Engineer: How can a nanobody grip a patch of small nonpolar side chains and exposed backbone, with few large groups to hold? The target is a nicotinamide-nucleotide amidohydrolase family protein from Gammaproteobacteria, possibly just one domain.

Target: MVPATDTQQLAAELGALLSRKNWFVTTAESCTGGGIAYYLTAIAGSSAYVDRSFVTYSNKAKQQLLGVRSATLLQFGAVSDETVKEMAAGAALAANAQLAIAVSGIAGPGGGSAG

Starting nanobody: QVQLQESGGGLVAAGGSLRLSCAASGNSISNYVMGWYRQAPGKERELVASINPFGQTIYADSVKGRFTISRDNAKNTVYLAMASLKPEDTAVYYCAAQLAIFLGAGILLLPEYIYWGQGTQVTVSS

This is the structural model for those sequences.
Amino acid sequence: MVPATDTQQLAAELGALLSRKNWFVTTAESCTGGGIAYYLTAIAGSSAYVDRSFVTYSNKAKQQLLGVRSATLLQFGAVSDETVKEMAAGAALAANAQLAIAVSGIAGPGGGSAG
Amino acid sequence: QVQLQESGGGLVAAGGSLRLSCAASGNSISNYVMGWYRQAPGKERELVASINPFGQTIYADSVKGRFTISRDNAKNTVYLAMASLKPEDTAVYYCAAQLAIFLGAGILLLPEYIYWGQGTQVTVSS
Repeated sequence: MVPATDTQQLAAELGALLSRKNWFVTTAESCTGGGIAYYLTAIAGSSAYVDRSFVTYSNKAKQQLLGVRSATLLQFGAVSDETVKEMAAGAALAANAQLAIAVSGIAGPGGGSAG
Repeated sequence: QVQLQESGGGLVAAGGSLRLSCAASGNSISNYVMGWYRQAPGKERELVASINPFGQTIYADSVKGRFTISRDNAKNTVYLAMASLKPEDTAVYYCAAQLAIFLGAGILLLPEYIYWGQGTQVTVSS
């Protein structure tokens, strides 16, 4: 995936804000393969506000690394607002971050939650 | 907006157990990341355990396997079960609540919006 100029600028602006606040951001990604973390860490000095990020492709990884509940995955699926909320909350907790961004993504036809 | 009151501290012999409670009022804790922190004399306050609205937990390495954090949203209360207590666990234990703001695909935890209890003393005698 080729980074868009607007996305690079937003990542830089977010990084500047996080540095001023002494905050950390983390990510919980699935089918994006770490694309959000790529944009965030491409900014020079990003180690001041990014310690770790999570790529959890399988349901088992979402449960083990981020604490996503099996009932949530069973009832709503891996690509759902409910799962994404739990991924973000789990990542923020695991990384001790003030901001967490999660995507479960849409990998193909018929994938994805309404959300 | 949330007020926190800890209880259950006291003096206990090494190897013993205690259960701390943190009763919340003013707001429901259902959307809060709840935590227990401790501060020994002359040391900085440190995180002991934390639990988010979905029941996910983390623990300081020094207490893993010995302490258990849990929450009961219906009673608006958080607990810390402490087992196999050591003299090094002696500290004032503080309950904390931090509002979790959900932003679609994200979560925001603002350090300025952490609410603290008054603390309860735990003393572990050797």

Analyst: All structures and binding outcomes here are computed, not measured. Numbering runs sequentially along each chain, without an antibody scheme. Initially, CDR2 lies against the target's helix around A89 and L93, while CDR3 pairs backbone to backbone with the target's strand around A100.

Engineer: The first trial mutates the binder's CDR2. How does Q56N+I58D do?

Analyst: It scores far below the starting design, with no reliable pose. Q56 hydrogen-bonds to the backbone of target L66, G67, E86 and G90, and I58 rests on target L93. Asparagine may fall short, and aspartate is a poor partner for leucine.

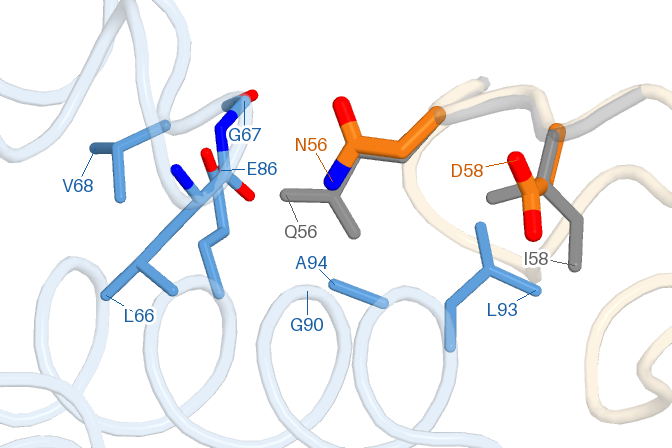
Q56N+I58D on the earlier pose near target L66, G67 and L93, with old side chains gray, new ones orange and target residues blue. The close-ups each come from a single predicted structure, whose polar contacts are dashed; a bond that most other predictions lack is treated as absent in the text.

Engineer: What about N52I in CDR2, with A105G+I107G in CDR3?

Analyst: That also lands far below the start, and placement becomes uncertain. N52 touches target L93, while A105 and I107 pair with target A102 and A100. Glycines may loosen that strand, and they remove I107's packing on target A88, A89 and A100.

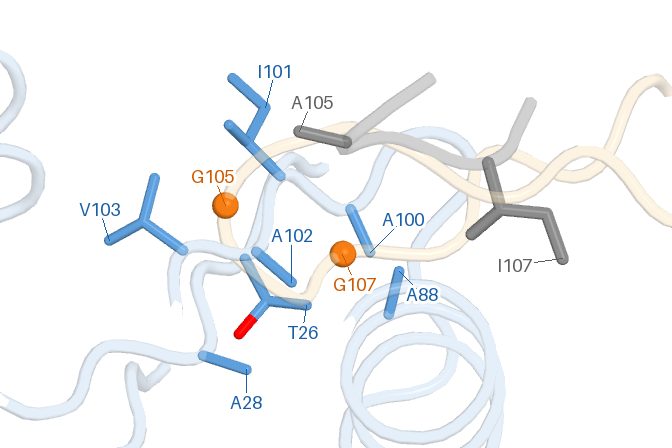
A105G+I107G on the earlier pose near target A88, A100 and A102.

Engineer: And I58W+A105V?

Analyst: It scores about level, so the start stays. Tryptophan covers target L93 as isoleucine does, and valine keeps the backbone bond to target A102. The extra bulk finds no new partner.

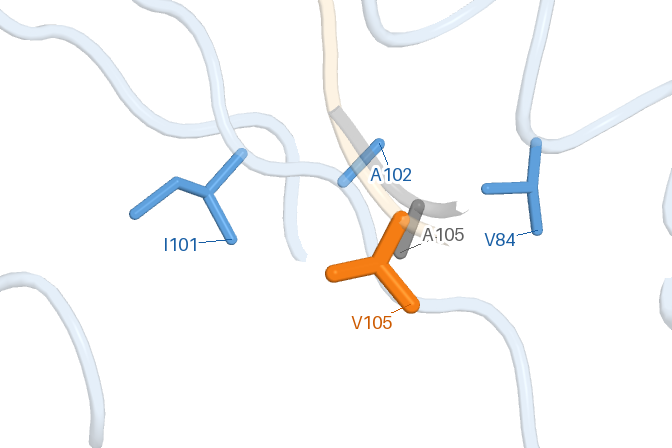
A105V beside target V84, I101 and A102.

Engineer: How does I58L fare with F102P in CDR3?

Analyst: Far below the start, without a dependable pose. I58 sits on target L93, whereas F102 only grazes target K85 and A89. Leucine is a mild swap, so I suspect proline distorts the loop, though neither is tested alone.

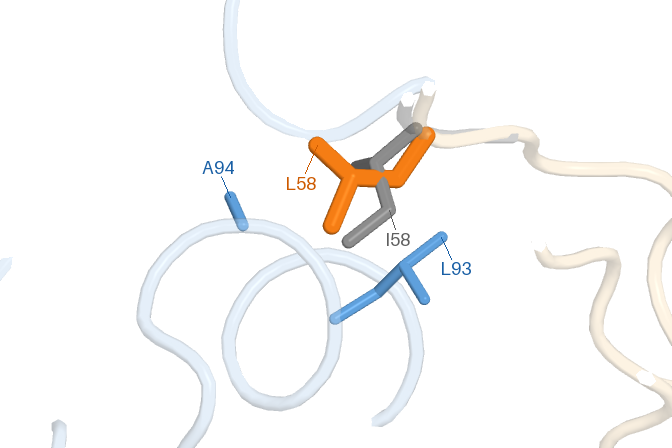
I58L beside target L93 and A94.

Engineer: What does N52T+Q98H+A105P do?

Analyst: It scores above the start and becomes the best design so far. T52 adds target A89 to its L93 contact, plausibly through its methyl group. P105 keeps the bond to target A102 and may stiffen CDR3, while binder position 98, also in CDR3, still makes no lasting contact. Elsewhere, binder V33 meets target L93, F54 gains a backbone bond to target R69, and Q56 loses its bond to target G90. No single mutation can take the credit.

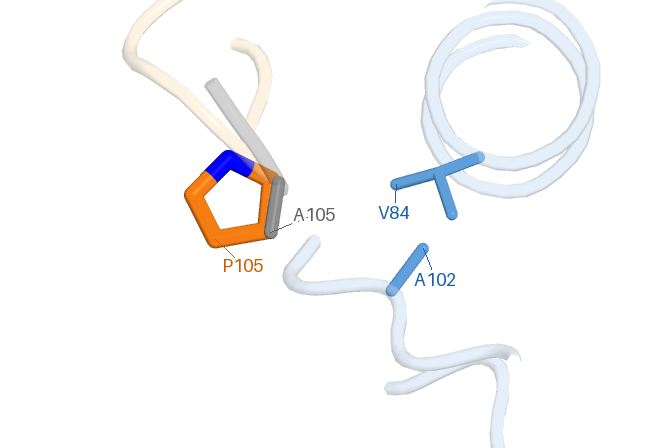
A105P beside target V84 and A102.

Engineer: From there, V33T in CDR1 and P111G in CDR3?

Analyst: The pair scores above the best design so far and is carried forward. Position 33 largely leaves target L93, and position 111 releases target Q98. CDR3 appears to slip by one residue: P105 moves to target D81 and K85, while G106, L108 and L110 now pair with target A102, A100 and Q98. L108 also takes over I107's packing on target A88 and A89. Glycine's flexibility may permit the shift.

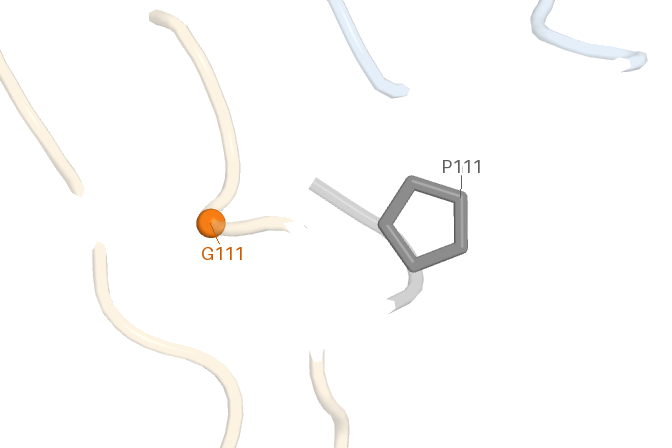
P111G, with the old binder laid onto the new pose and no target residue close enough to draw.

Engineer: How about P105F+L109Q, both in CDR3?

Analyst: They score far below the best design so far, and the pose is no longer trustworthy. Phenylalanine may crowd proline's place against target D81 and K85, while glutamine gives up leucine's nonpolar contact with target W23.

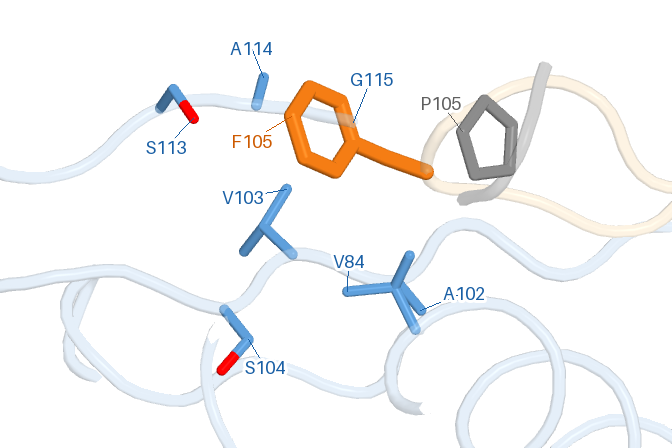
P105F on the earlier pose near target V84, A102 and V103.

Engineer: And F54H in CDR2 with L108I?

Analyst: Far below again, with no clear placement. F54 lies across target K85, E86 and A89, where histidine would be smaller and more polar. Isoleucine branches nearer the backbone and may fit L108's spot on target A88 and A89 poorly.

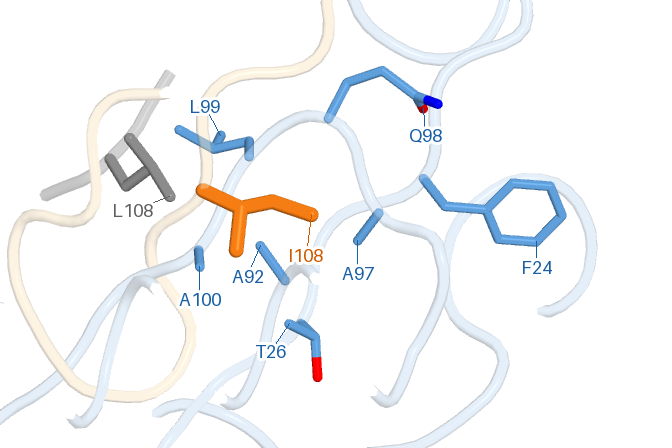
L108I on the earlier pose near target A92, Q98 and A100.

Engineer: What happens with I58A+P105S+G106A?

Analyst: It scores below the best design so far. A58 still touches target L93, and A106 still pairs with target A102. S105 gains a hydrogen bond to target D81 but loses the backbone bond to K85. Less cover on L93 or a looser loop could be the cost.

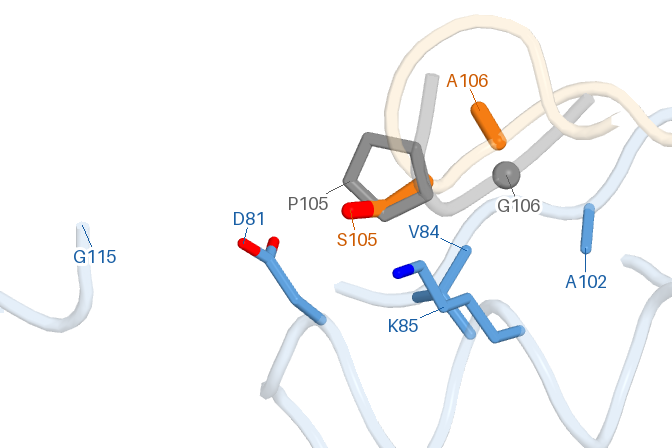
P105S+G106A beside target D81, K85 and A102.

Engineer: What of T52H+L108P?

Analyst: The score falls far below the best design so far, and no convincing pose emerges. Histidine may be too large for T52's space on target A89 and L93. Proline lacks the backbone NH that position 108 would use in pairing with target A100.

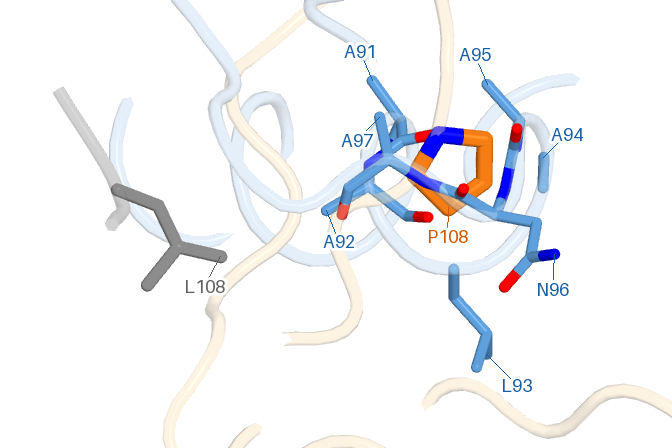
L108P on the earlier pose near target A92, L93 and A97.

Engineer: And F102L+G106A?

Analyst: It too scores far below, with the pose unresolved. F102 now packs on target K85, and G106 pairs with target A102. The earlier variant carrying G106A keeps its pose, so losing the aromatic ring is the likelier cause, though the accompanying mutations differ.

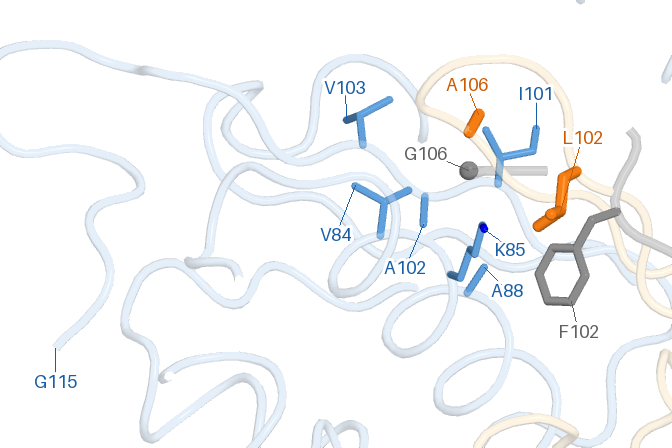
F102L+G106A near target K85, A88 and A102.

Engineer: How does P105G+L108Y+L110F compare?

Analyst: It comes in far below the best design so far. Both new rings reach target A92 and keep their strand pairing, but G105 loses proline's hold on target D81 and K85. That loss, or crowding by the rings, may outweigh the added contact.

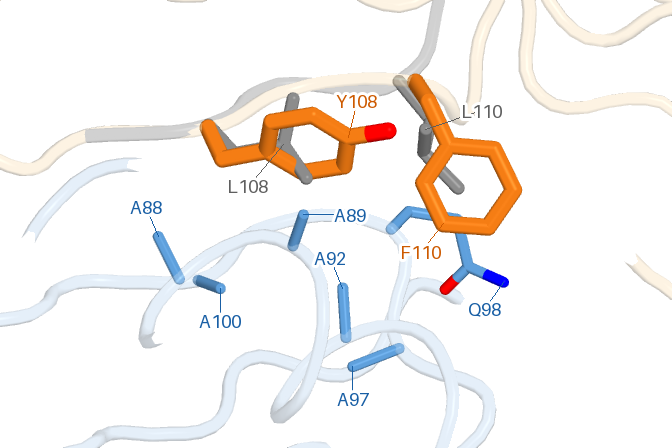
L108Y+L110F beside target A88, A92 and Q98.

Engineer: What about I58K, with L99E in the binder's CDR3?

Analyst: This scores above the best design so far and replaces it. Lysine's carbon chain still lies on target L93, while its amine can donate a hydrogen bond to that residue's backbone. Binder position 99 has no stable contact before or after, so K58 offers the clearer explanation, although it is not isolated.

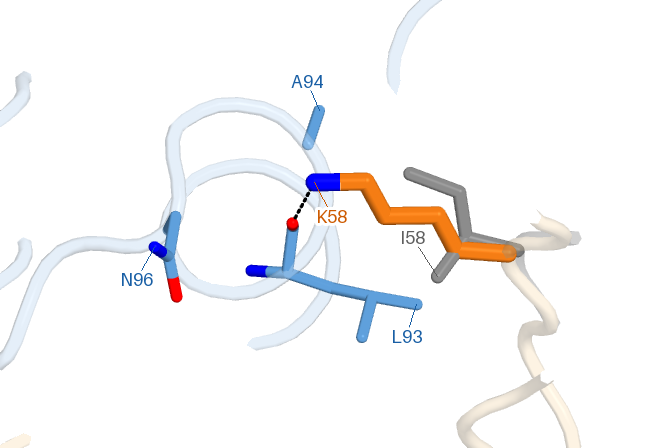
I58K beside target L93, A94 and N96.

Engineer: Then T52I+L109F?

Analyst: It scores far below the new best design so far. I52 keeps target A89 and L93, and F109 adds target L99 to W23. However, binder Q56 trades its bonds to target L66 and E86 for one to G67. The added bulk may nudge CDR2 out of place.

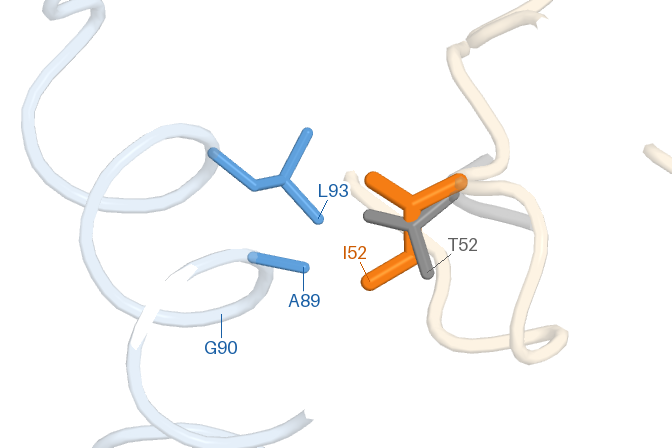
T52I beside target A89, G90 and L93.

Engineer: And S50L+T57R, in CDR2?

Analyst: They score about the same and are not kept. L50 packs on target L93, which serine only brushes, and position 57 stays peripheral. More nonpolar contact there brings no evident gain.

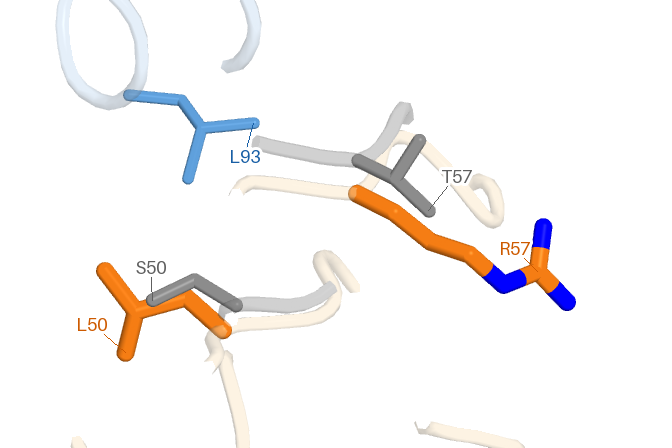
S50L+T57R beside target L93.

Engineer: How does K58Y do with E112D in CDR3?

Analyst: It scores below the best design so far. Tyrosine still packs on target L93 but lacks lysine's backbone bond, supporting that bond's value. D112 settles against target W23, which glutamate only skims, and may also contribute to the outcome.

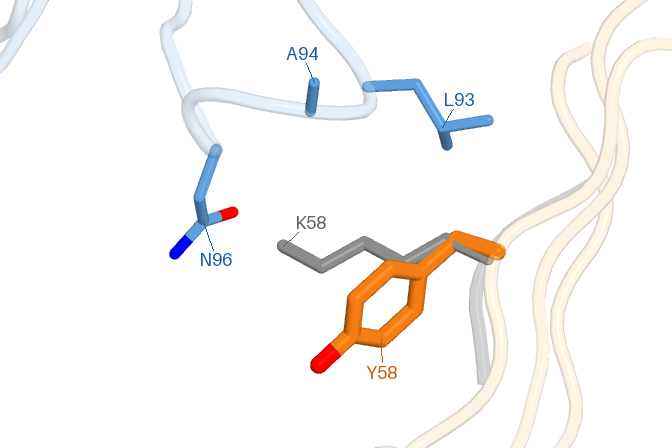
K58Y beside target L93, A94 and N96.

Engineer: Which design comes out best overall?

Analyst: The one carrying V33T+N52T+I58K+Q98H+L99E+A105P+P111G. It scores far above the start, with a confidently predicted interface.

Final nanobody: QVQLQESGGGLVAAGGSLRLSCAASGNSISNYTMGWYRQAPGKERELVASITPFGQTKYADSVKGRFTISRDNAKNTVYLAMASLKPEDTAVYYCAAHEAIFLGPGILLLGEYIYWGQGTQVTVSS

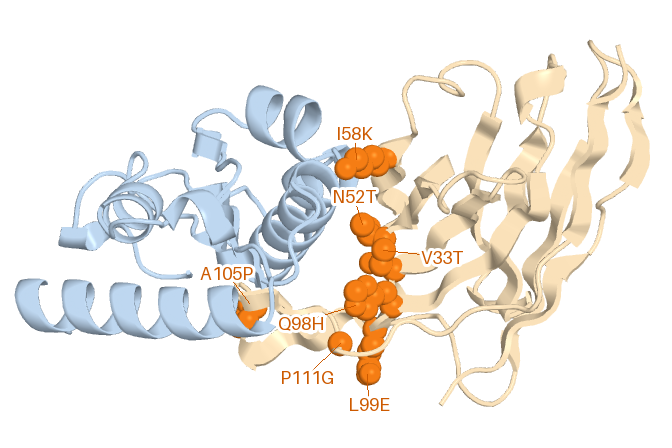
The final complex, with the target pale blue, the binder pale orange and side chains that differ from the start as orange spheres.

Engineer: So what does this target want from a binder?

Analyst: The predictions favor backbone hydrogen bonds supported by closely fitted nonpolar packing. In CDR2, that means a compact T52 on target A89 and L93, an aromatic F54 over target K85 and E86, a Q56 long enough to reach the backbone of target L66 and E86, and a K58 that both covers and bonds to target L93.

In CDR3, they favor an aromatic F102 and a rigid P105 against target K85, then G106, L108 and L110 pairing with the target's strand. Leucines suit positions 108 and 109, against the target's helix alanines and W23, and a flexible G111 may help the loop settle.

They disfavor variants that enlarge position 52, shorten 56, remove the ring at 102, replace P105 or put proline at 108. Since these mutations all come in combinations, each preference remains an inference.